The target is a heavy metal transport/detoxification protein from Ectothiorhodospira.

Its sequence is: MSITLTLSNIQCGACANSIKKGLGQLPGVGQVDVDVATGNVTVDADPALRDTLVERLTELGFPEKNG

We start from this 84-residue minibinder: SKFREISAEIEGGVAYIFFKGELIAESEIRNDEMVIALLMTAGKRFGLSEKDAYEIFNEAMEEKFEKGISYEDVVIRFVERLRN

In silico complex, binder last:
């Protein structure tokens, strides 16, 4: 199961690494794929975790663009 | 190297990056994005390639993820790495 998010402020590979590491620390989160060019992030997790992921990303400085 | 004249000061959650005593970058460092923006900007101003700046920054951030060091420590370690 996967969640797709479009995030703000993703500008480089360092941002992608921050997102991958920051989300990967959460229980129940699998693979995290970051597309720097589009700001799209795909997270292997239960859809029930969506609000938790968005909150974590906002804490890291990458709020959802369409949220 | 010529980067030996780089230094950082941190006060009140704000980091100040100096080169030869001149303030070249400053930012709050309250989250990953702010620290990334600060240090990548500073690296560019020192004439680092994007690749070199990323490698140095990534090493400091891996310690944050693995050891739980503060954003202040990330900034300090980045500067220390450049000075060496």
């Amino acid at each position: 199961m996967s969640i797709t998010l479009t995030l703000s402020n993703i500008q480089c590979g360092a941002c992608a690494n921050s997102i991958k590491k920051g989300l990967g620390q959460l229980p129940g989160v699998g693979q995290v794929d970051v597309d720097v060019a589009t700001g799209n992030v795909t997270v292997d997790a239960d859809p029930a975790l969506r609000d938790t992921l968005v909150e974590r990303l906002t804490e890291l400085g990458f709020p959802e663009k369409n949220g | 190297s010529k980067f030996r004249e780089i230094s950082a000061e941190i006060e009140g959650g704000v980091a100040y990056i100096f080169f030869k005593g001149e303030l070249i970058a400053e930012s709050e460092i309250r989250n990953d994005e702010m620290v990334i923006a600060l240090l990548m900007t500073a690296g560019k101003r020192f004439g680092l390639s994007e690749k070199d700046a990323y490698e140095i920054f990534n090493e400091a951030m891996e310690e944050k993820f693995e050891k739980g060091i503060s954003y202040e420590d990330v900034v300090i370690r980045f500067v220390e790495r450049l000075r060496n």

Every structure and binding effect here is a model's prediction, and none is an experimental finding.

We begin with N31M, in a binder loop where Asn31 rests against the target's Leu60. Computed binding goes down sharply, and the starting design remains the current lead. The variant cannot be placed reliably on the target, so we can only guess that a long, nonpolar side chain suits this loop poorly.

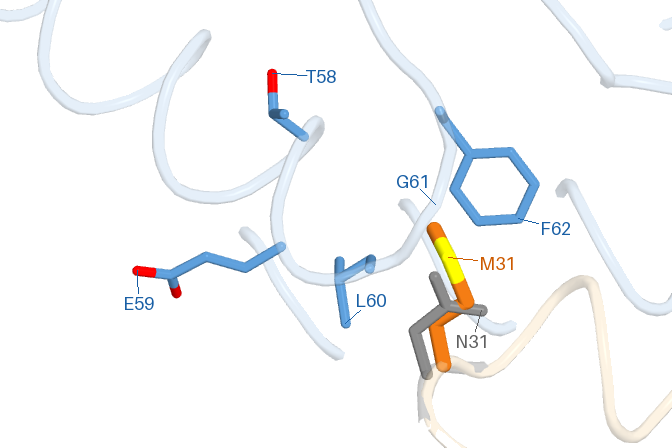
N31M is laid onto the earlier design's pose, with the old side chain gray, the new one orange, and target residues Thr58 through Phe62 blue. Each close-up shows one of several predicted models, with close polar atoms joined by dashes; some don't hold up in repeat predictions, and the text doesn't count them.

Now take Y54E, on the binder's second helix, where Tyr54 lies against the target's Gly13 and Ala14. Computed binding goes up, making this the current lead. Glu54 still touches Gly13 and adds a hydrogen bond to its backbone, although the binder's Glu62 loses its hydrogen bond to the target's Asn17. Glycine leaves the backbone accessible, and a flexible polar side chain may fit there more easily than a broad ring.

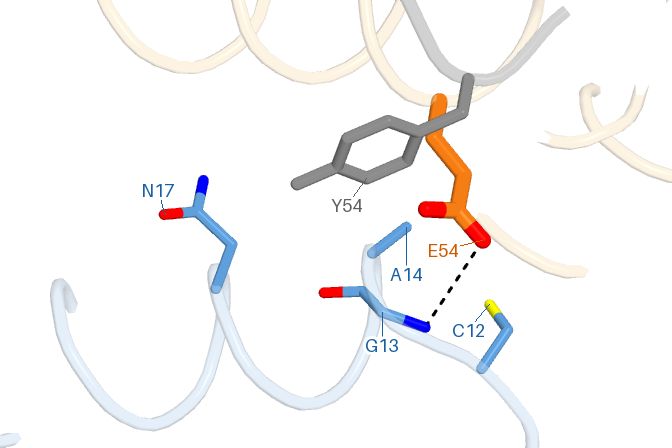
Y54E is shown with the target's Cys12, Gly13, Ala14 and Asn17.

Further along that helix, F65E replaces a phenylalanine that touches the target's Gln25 in the current lead. The result is a large drop in computed binding, and Phe65 stays. No dependable bound arrangement emerges, but a plausible reading is that a charged carboxylate cannot replace the packing surface of an aromatic ring.

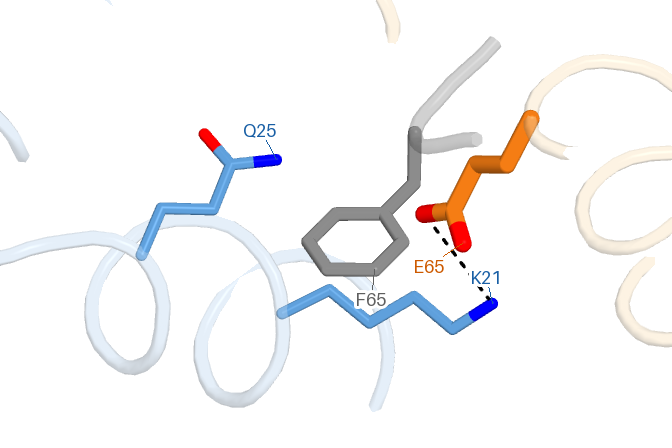
F65E appears beside the target's Lys21 and Gln25.

On the binder's first helix, E33D shortens Glu33, which contacts the target's Asn9, Gly61 and Phe62 and shares a backbone-to-backbone hydrogen bond with its Leu60. Computed binding falls steeply, so the change is dropped. There is no trustworthy pose to inspect. Perhaps aspartate holds its negative charge too close to where the two backbones meet.

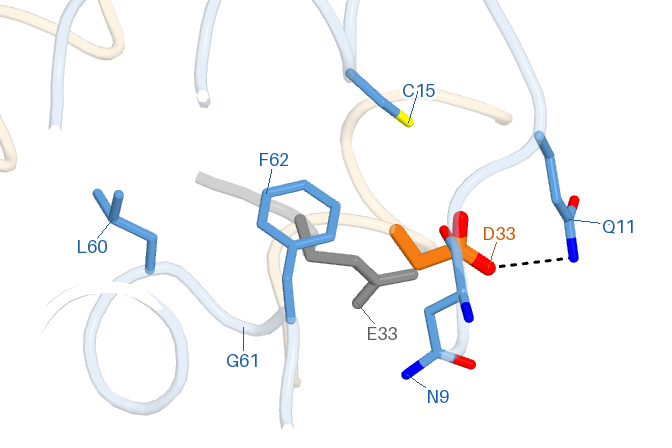
Around E33D are the target's Asn9, Gln11, Cys15, Leu60, Gly61 and Phe62.

E33Q takes the same glutamate, beside the target's Asn9 and Leu60 through Phe62, and removes its charge while preserving its length. Up goes computed binding, and Gln33 joins the current lead. The contacts are unchanged, so they do not explain the gain. One possibility is that a neutral amide costs less to withdraw from water than a carboxylate.

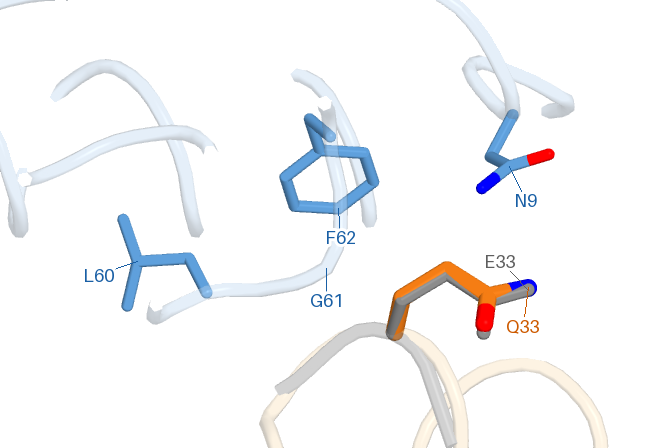
E33Q is drawn with the target's Asn9, Leu60, Gly61 and Phe62.

Back in the binder's loop, N31T puts threonine in place of the asparagine touching the target's Leu60. This design lowers computed binding, and we keep Asn31. Thr31 reaches both Leu60 and Gly61 of the target, so an added contact need not mean an improvement. Its branch close to the backbone may disfavor the shape this loop adopts.

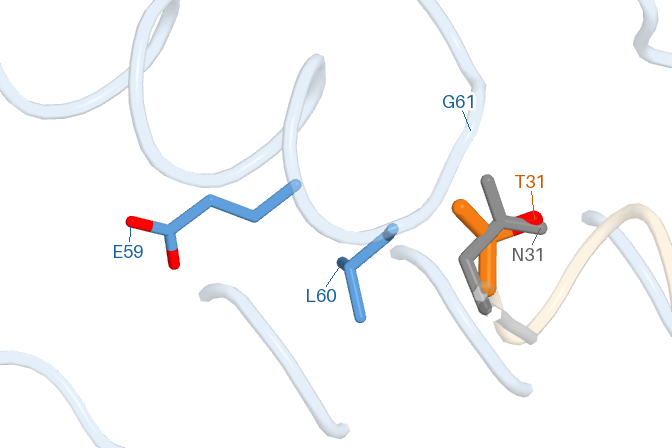
N31T sits beside the target's Glu59, Leu60 and Gly61.

What happens with Q33A? The binder's Gln33 lies against the target's Asn9, Gly61 and Phe62, with its backbone bonded to that of Leu60. Computed binding holds about level, and the current lead keeps glutamine. Ala33 gives up Asn9 but retains the rest, which suggests that the backbone interaction matters more here than the end of the side chain.

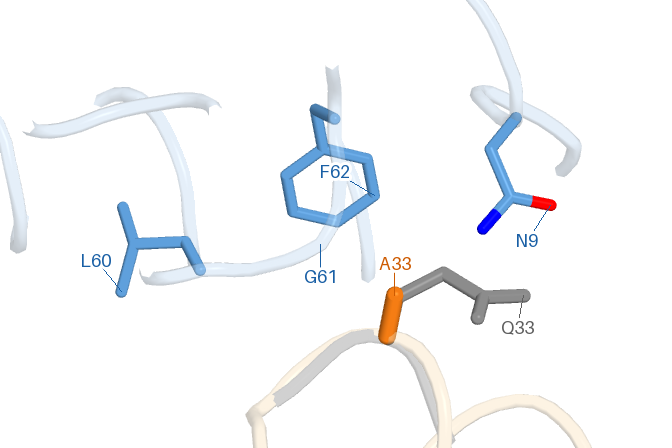
Q33A is shown among the target's Asn9, Leu60, Gly61 and Phe62.

Next is F57I, on the binder's second helix, where Phe57 meets the target's Ala14. Computed binding goes up by a large margin, and this design becomes the current lead. Ile57 still meets Ala14. Nearby, the binder's Asn58 trades its hydrogen bond to the target's Asn17 for contact with Ala14, and the binder's Phe65 gains contact with the target's Ser18. The smaller hydrophobic side chain probably lets the helix settle more comfortably onto the target.

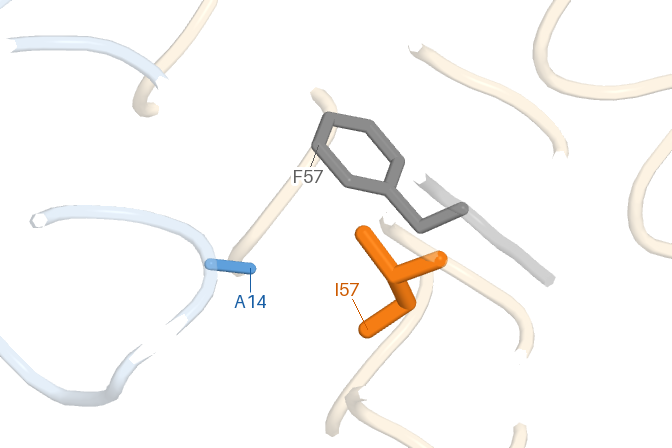
F57I faces the target's Ala14.

With Ile57 in place, Q33A comes up again, trimming the glutamine that contacts the target's Asn9, Gly61 and Phe62. Once more there is little movement in computed binding, and Gln33 stays. Alanine preserves the backbone bond to the target's Leu60 and the contacts with Gly61 and Phe62. Touching Asn9 thus looks dispensable in both backgrounds.

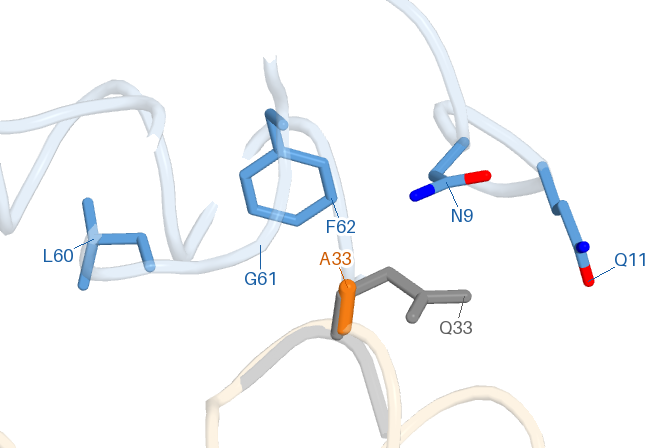
Q33A appears with the target's Asn9, Gln11, Leu60, Gly61 and Phe62.

K64L changes a lysine on the binder's second helix that only grazes the target's Leu60. Computed binding is essentially unchanged, and the change is not carried forward. Leu64 makes no lasting contact, and the salt bridge from the binder's Glu62 to the target's Lys21 disappears. Position 64 seems too peripheral to reward a hydrophobic group, and that bridge may contribute little in this design.

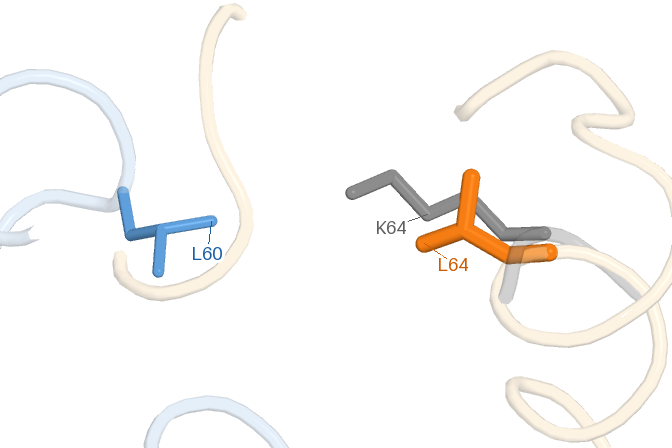
K64L is drawn with the target's Leu60.

F65Y adds a hydroxyl to the binder ring that now lies against the target's Ser18 and Lys21. This leaves computed binding about where it was, so the current lead retains Phe65. Tyr65 keeps those contacts and forms a hydrogen bond to the backbone of Ser18. The ring probably does the useful work, while the new bond may merely repay the hydroxyl's lost bonds to water.

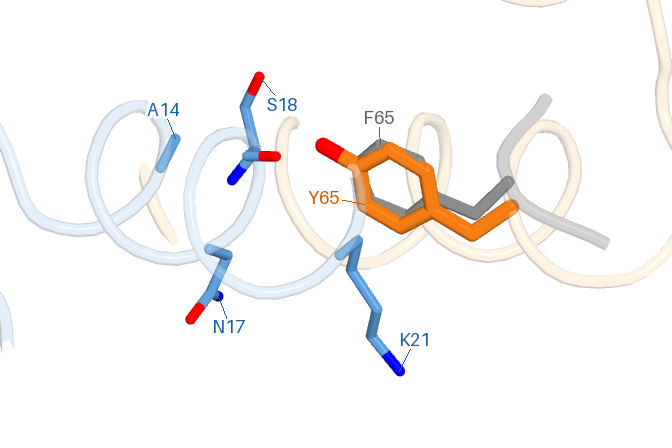
F65Y is shown alongside the target's Ala14, Asn17, Ser18 and Lys21.

The next design combines F46L and E62D. Phe46, on the binder's first helix, has no persistent contact with the target, while Glu62, on the second, forms a salt bridge with the target's Lys21. Computed binding rises, and both changes enter the current lead. Leu46 also stays off the target, but Asp62 keeps the bridge and adds a hydrogen bond to the target's Asn17. The binder's Glu54 and Phe65 also reach the target's Cys12 and Gly22, respectively. The shorter acid may fit this polar patch better, though we cannot divide the credit between the changes.

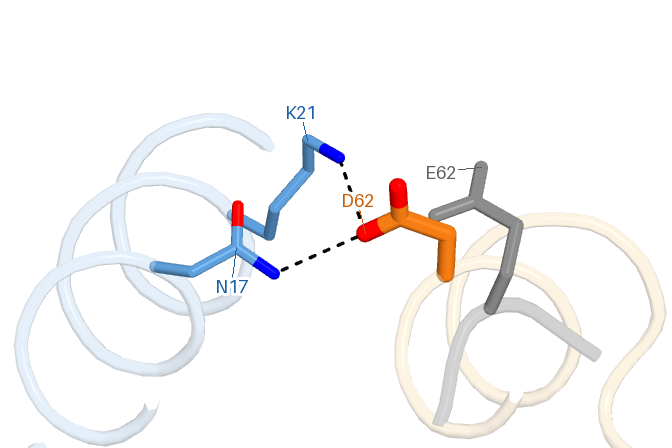
E62D appears with the target's Asn17 and Lys21.

Now consider D32G with E54I. On the binder's first helix, Asp32 touches the target's Ser18 and Leu60, hydrogen bonding to the former and pairing backbones with the latter. The binder's Glu54 touches the target's Cys12 and Gly13 and bonds to the Gly13 backbone. Computed binding goes down, and neither change is kept. Gly32 retains only the backbone pairing, while Ile54 contacts the target's Cys12, Gly13 and Ala14 without a hydrogen bond. Lost polar interactions could be responsible, as could glycine loosening the helix, but neither change is tested alone.

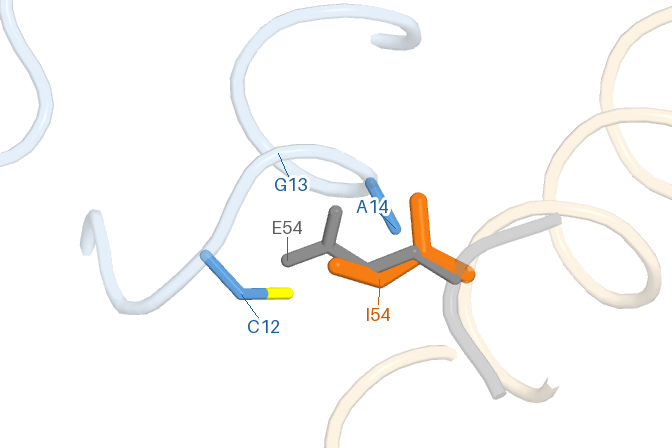
E54I is drawn beside the target's Cys12, Gly13 and Ala14.

E50I replaces a glutamate on the binder's second helix that just brushes the target's Gln11 and Cys12. We see no real shift in computed binding, and Glu50 remains. Isoleucine finds no stable contact, presumably because this position is too far out to pack against the target.

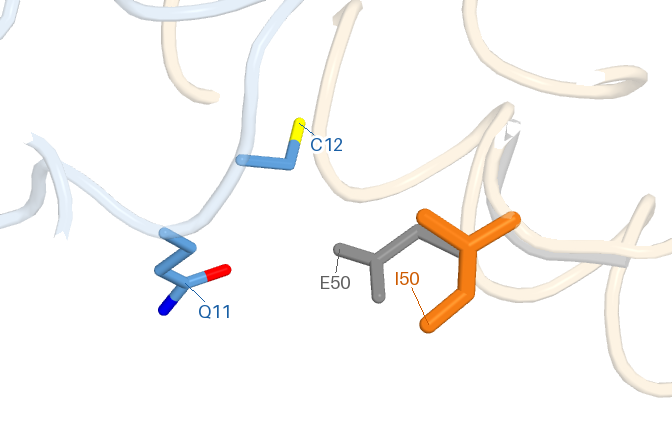
E50I is shown with the target's Gln11 and Cys12.

I36L and I57W come together. Ile36, on the binder's first helix, rests on the target's Ala14 and Cys15, and the binder's Ile57 also meets Ala14. Computed binding drops a long way, so both isoleucines stay. The replacements touch the same partners, but the binder's Met40 loses the target's Cys12, and the binder's Glu54 loses both its packing and its hydrogen bond with the target's Gly13. Bulky tryptophan may wedge the surfaces apart, which would fit the F57I result, although Leu36 could share the blame.

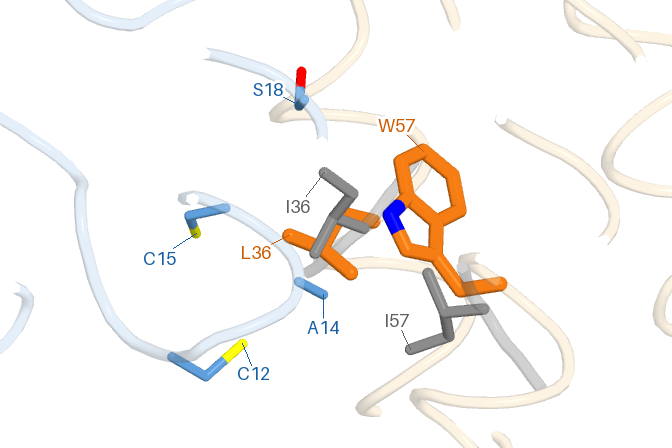
I36L and I57W appear with the target's Cys12, Ala14, Cys15 and Ser18.

Another design pairs Q33N with F65I. The binder's Gln33 contacts the target's Asn9 and Leu60 through Phe62. The binder's Phe65 covers the target's Ser18, Lys21 and Gly22 and bonds through its own backbone to Gln25. Together the changes bring computed binding down, and the current lead stands. Asn33 loses Asn9 but gains a hydrogen bond to the Gly61 backbone, while Ile65 touches only Lys21. Losing the ring's broad coverage is a likely cause, since position 33 tolerates alanine, but a cost from asparagine cannot be excluded.

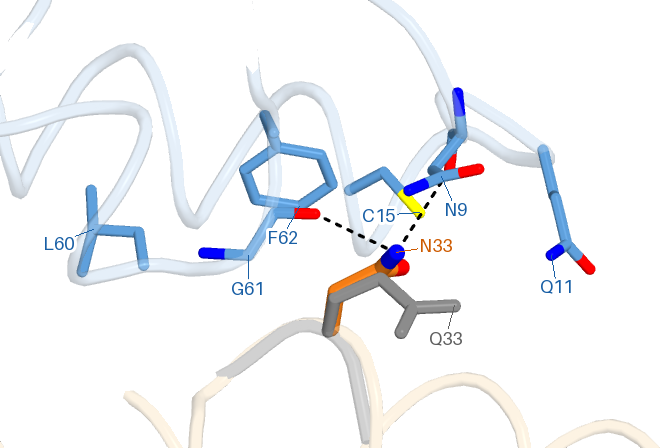
Q33N is surrounded by the target's Asn9, Gln11, Cys15, Leu60, Gly61 and Phe62.

N58D puts a charge on the binder's second helix, where Asn58 lies against the target's Ala14 and Asn17. Computed binding stays much the same, and we keep asparagine. Asp58 touches only Asn17, suggesting that the contact with Ala14 from this position matters little.

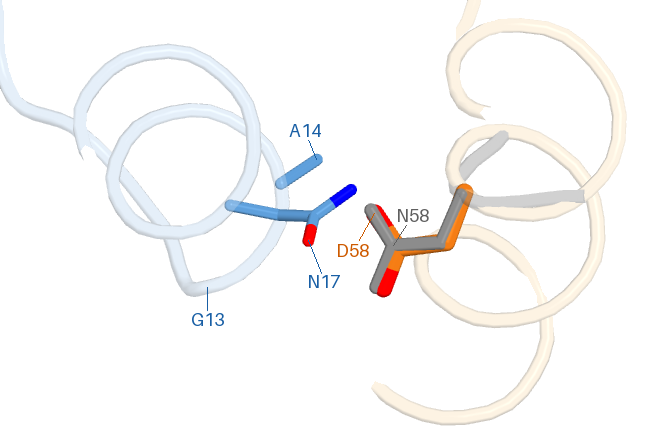
N58D is shown near the target's Gly13, Ala14 and Asn17.

Then we have N31Q with E54S. The binder's Asn31 now touches the target's Leu60 and Gly61, and the binder's Glu54 meets the target's Cys12 and Gly13, bonding to the latter's backbone. On balance, computed binding holds steady, and neither change is adopted. Gln31 keeps its neighbors and adds a hydrogen bond to the backbone of the target's Thr58. Ser54 scarcely reaches the target, while the binder's Glu50 comes against Cys12. A gain at one site may offset a loss at the other, or both changes may be neutral.

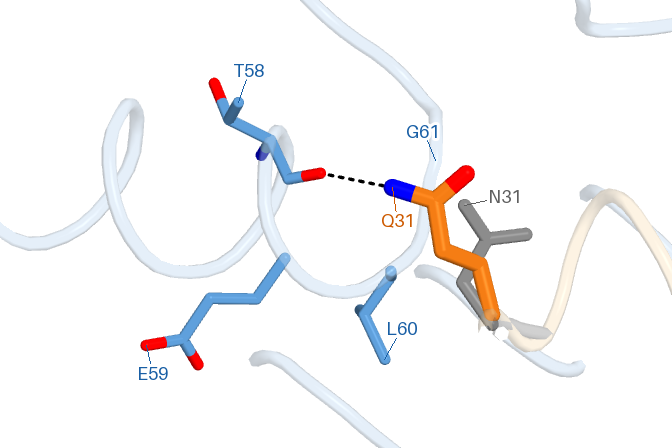
N31Q appears beside the target's Thr58, Glu59, Leu60 and Gly61.

The best design overall carries E33Q, F46L, Y54E, F57I and E62D. Its computed binding is far above that of the start, and its interface is predicted with confidence.

Its sequence is: SKFREISAEIEGGVAYIFFKGELIAESEIRNDQMVIALLMTAGKRLGLSEKDAEEIINEAMDEKFEKGISYEDVVIRFVERLRN

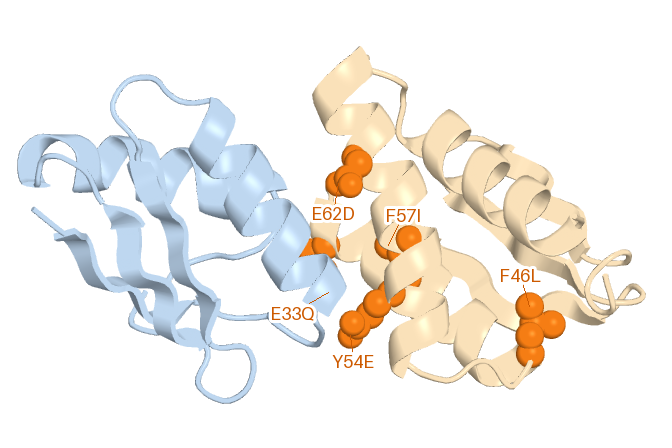
The whole final complex shows the target in pale blue and the binder in pale orange, with side chains that differ from the start as orange spheres.

So what does this target want from a binder? Around the target's Ala14 and Cys15, the predictions favor compact hydrophobic side chains, the binder's Ile36 and Ile57, with its Met40 against the target's neighboring Cys12. At the target's Leu60, they favor backbone pairing from binder positions 32 and 33. Asp32 also bonds to the target's Ser18, while position 33 does best uncharged, as glutamine or alanine. An amide suits binder position 31.

Along the binder's second helix, the predictions favor glutamate over tyrosine at 54, beside the target's Gly13, and an aromatic ring at 65, across the target's Ser18 and Lys21. The binder's Asp62 engages the target's Asn17 and Lys21, though its benefit is seen only together with F46L.

The binder residues to avoid, by these predictions, are methionine or threonine at 31, an acid at 33, especially aspartate, a large ring at 57 and glutamate at 65. Glycine at 32 and isoleucine at 65 are suspect, though only from paired changes. At the binder's outlying positions 50 and 64, the hydrophobic replacements tried bring no computed gain.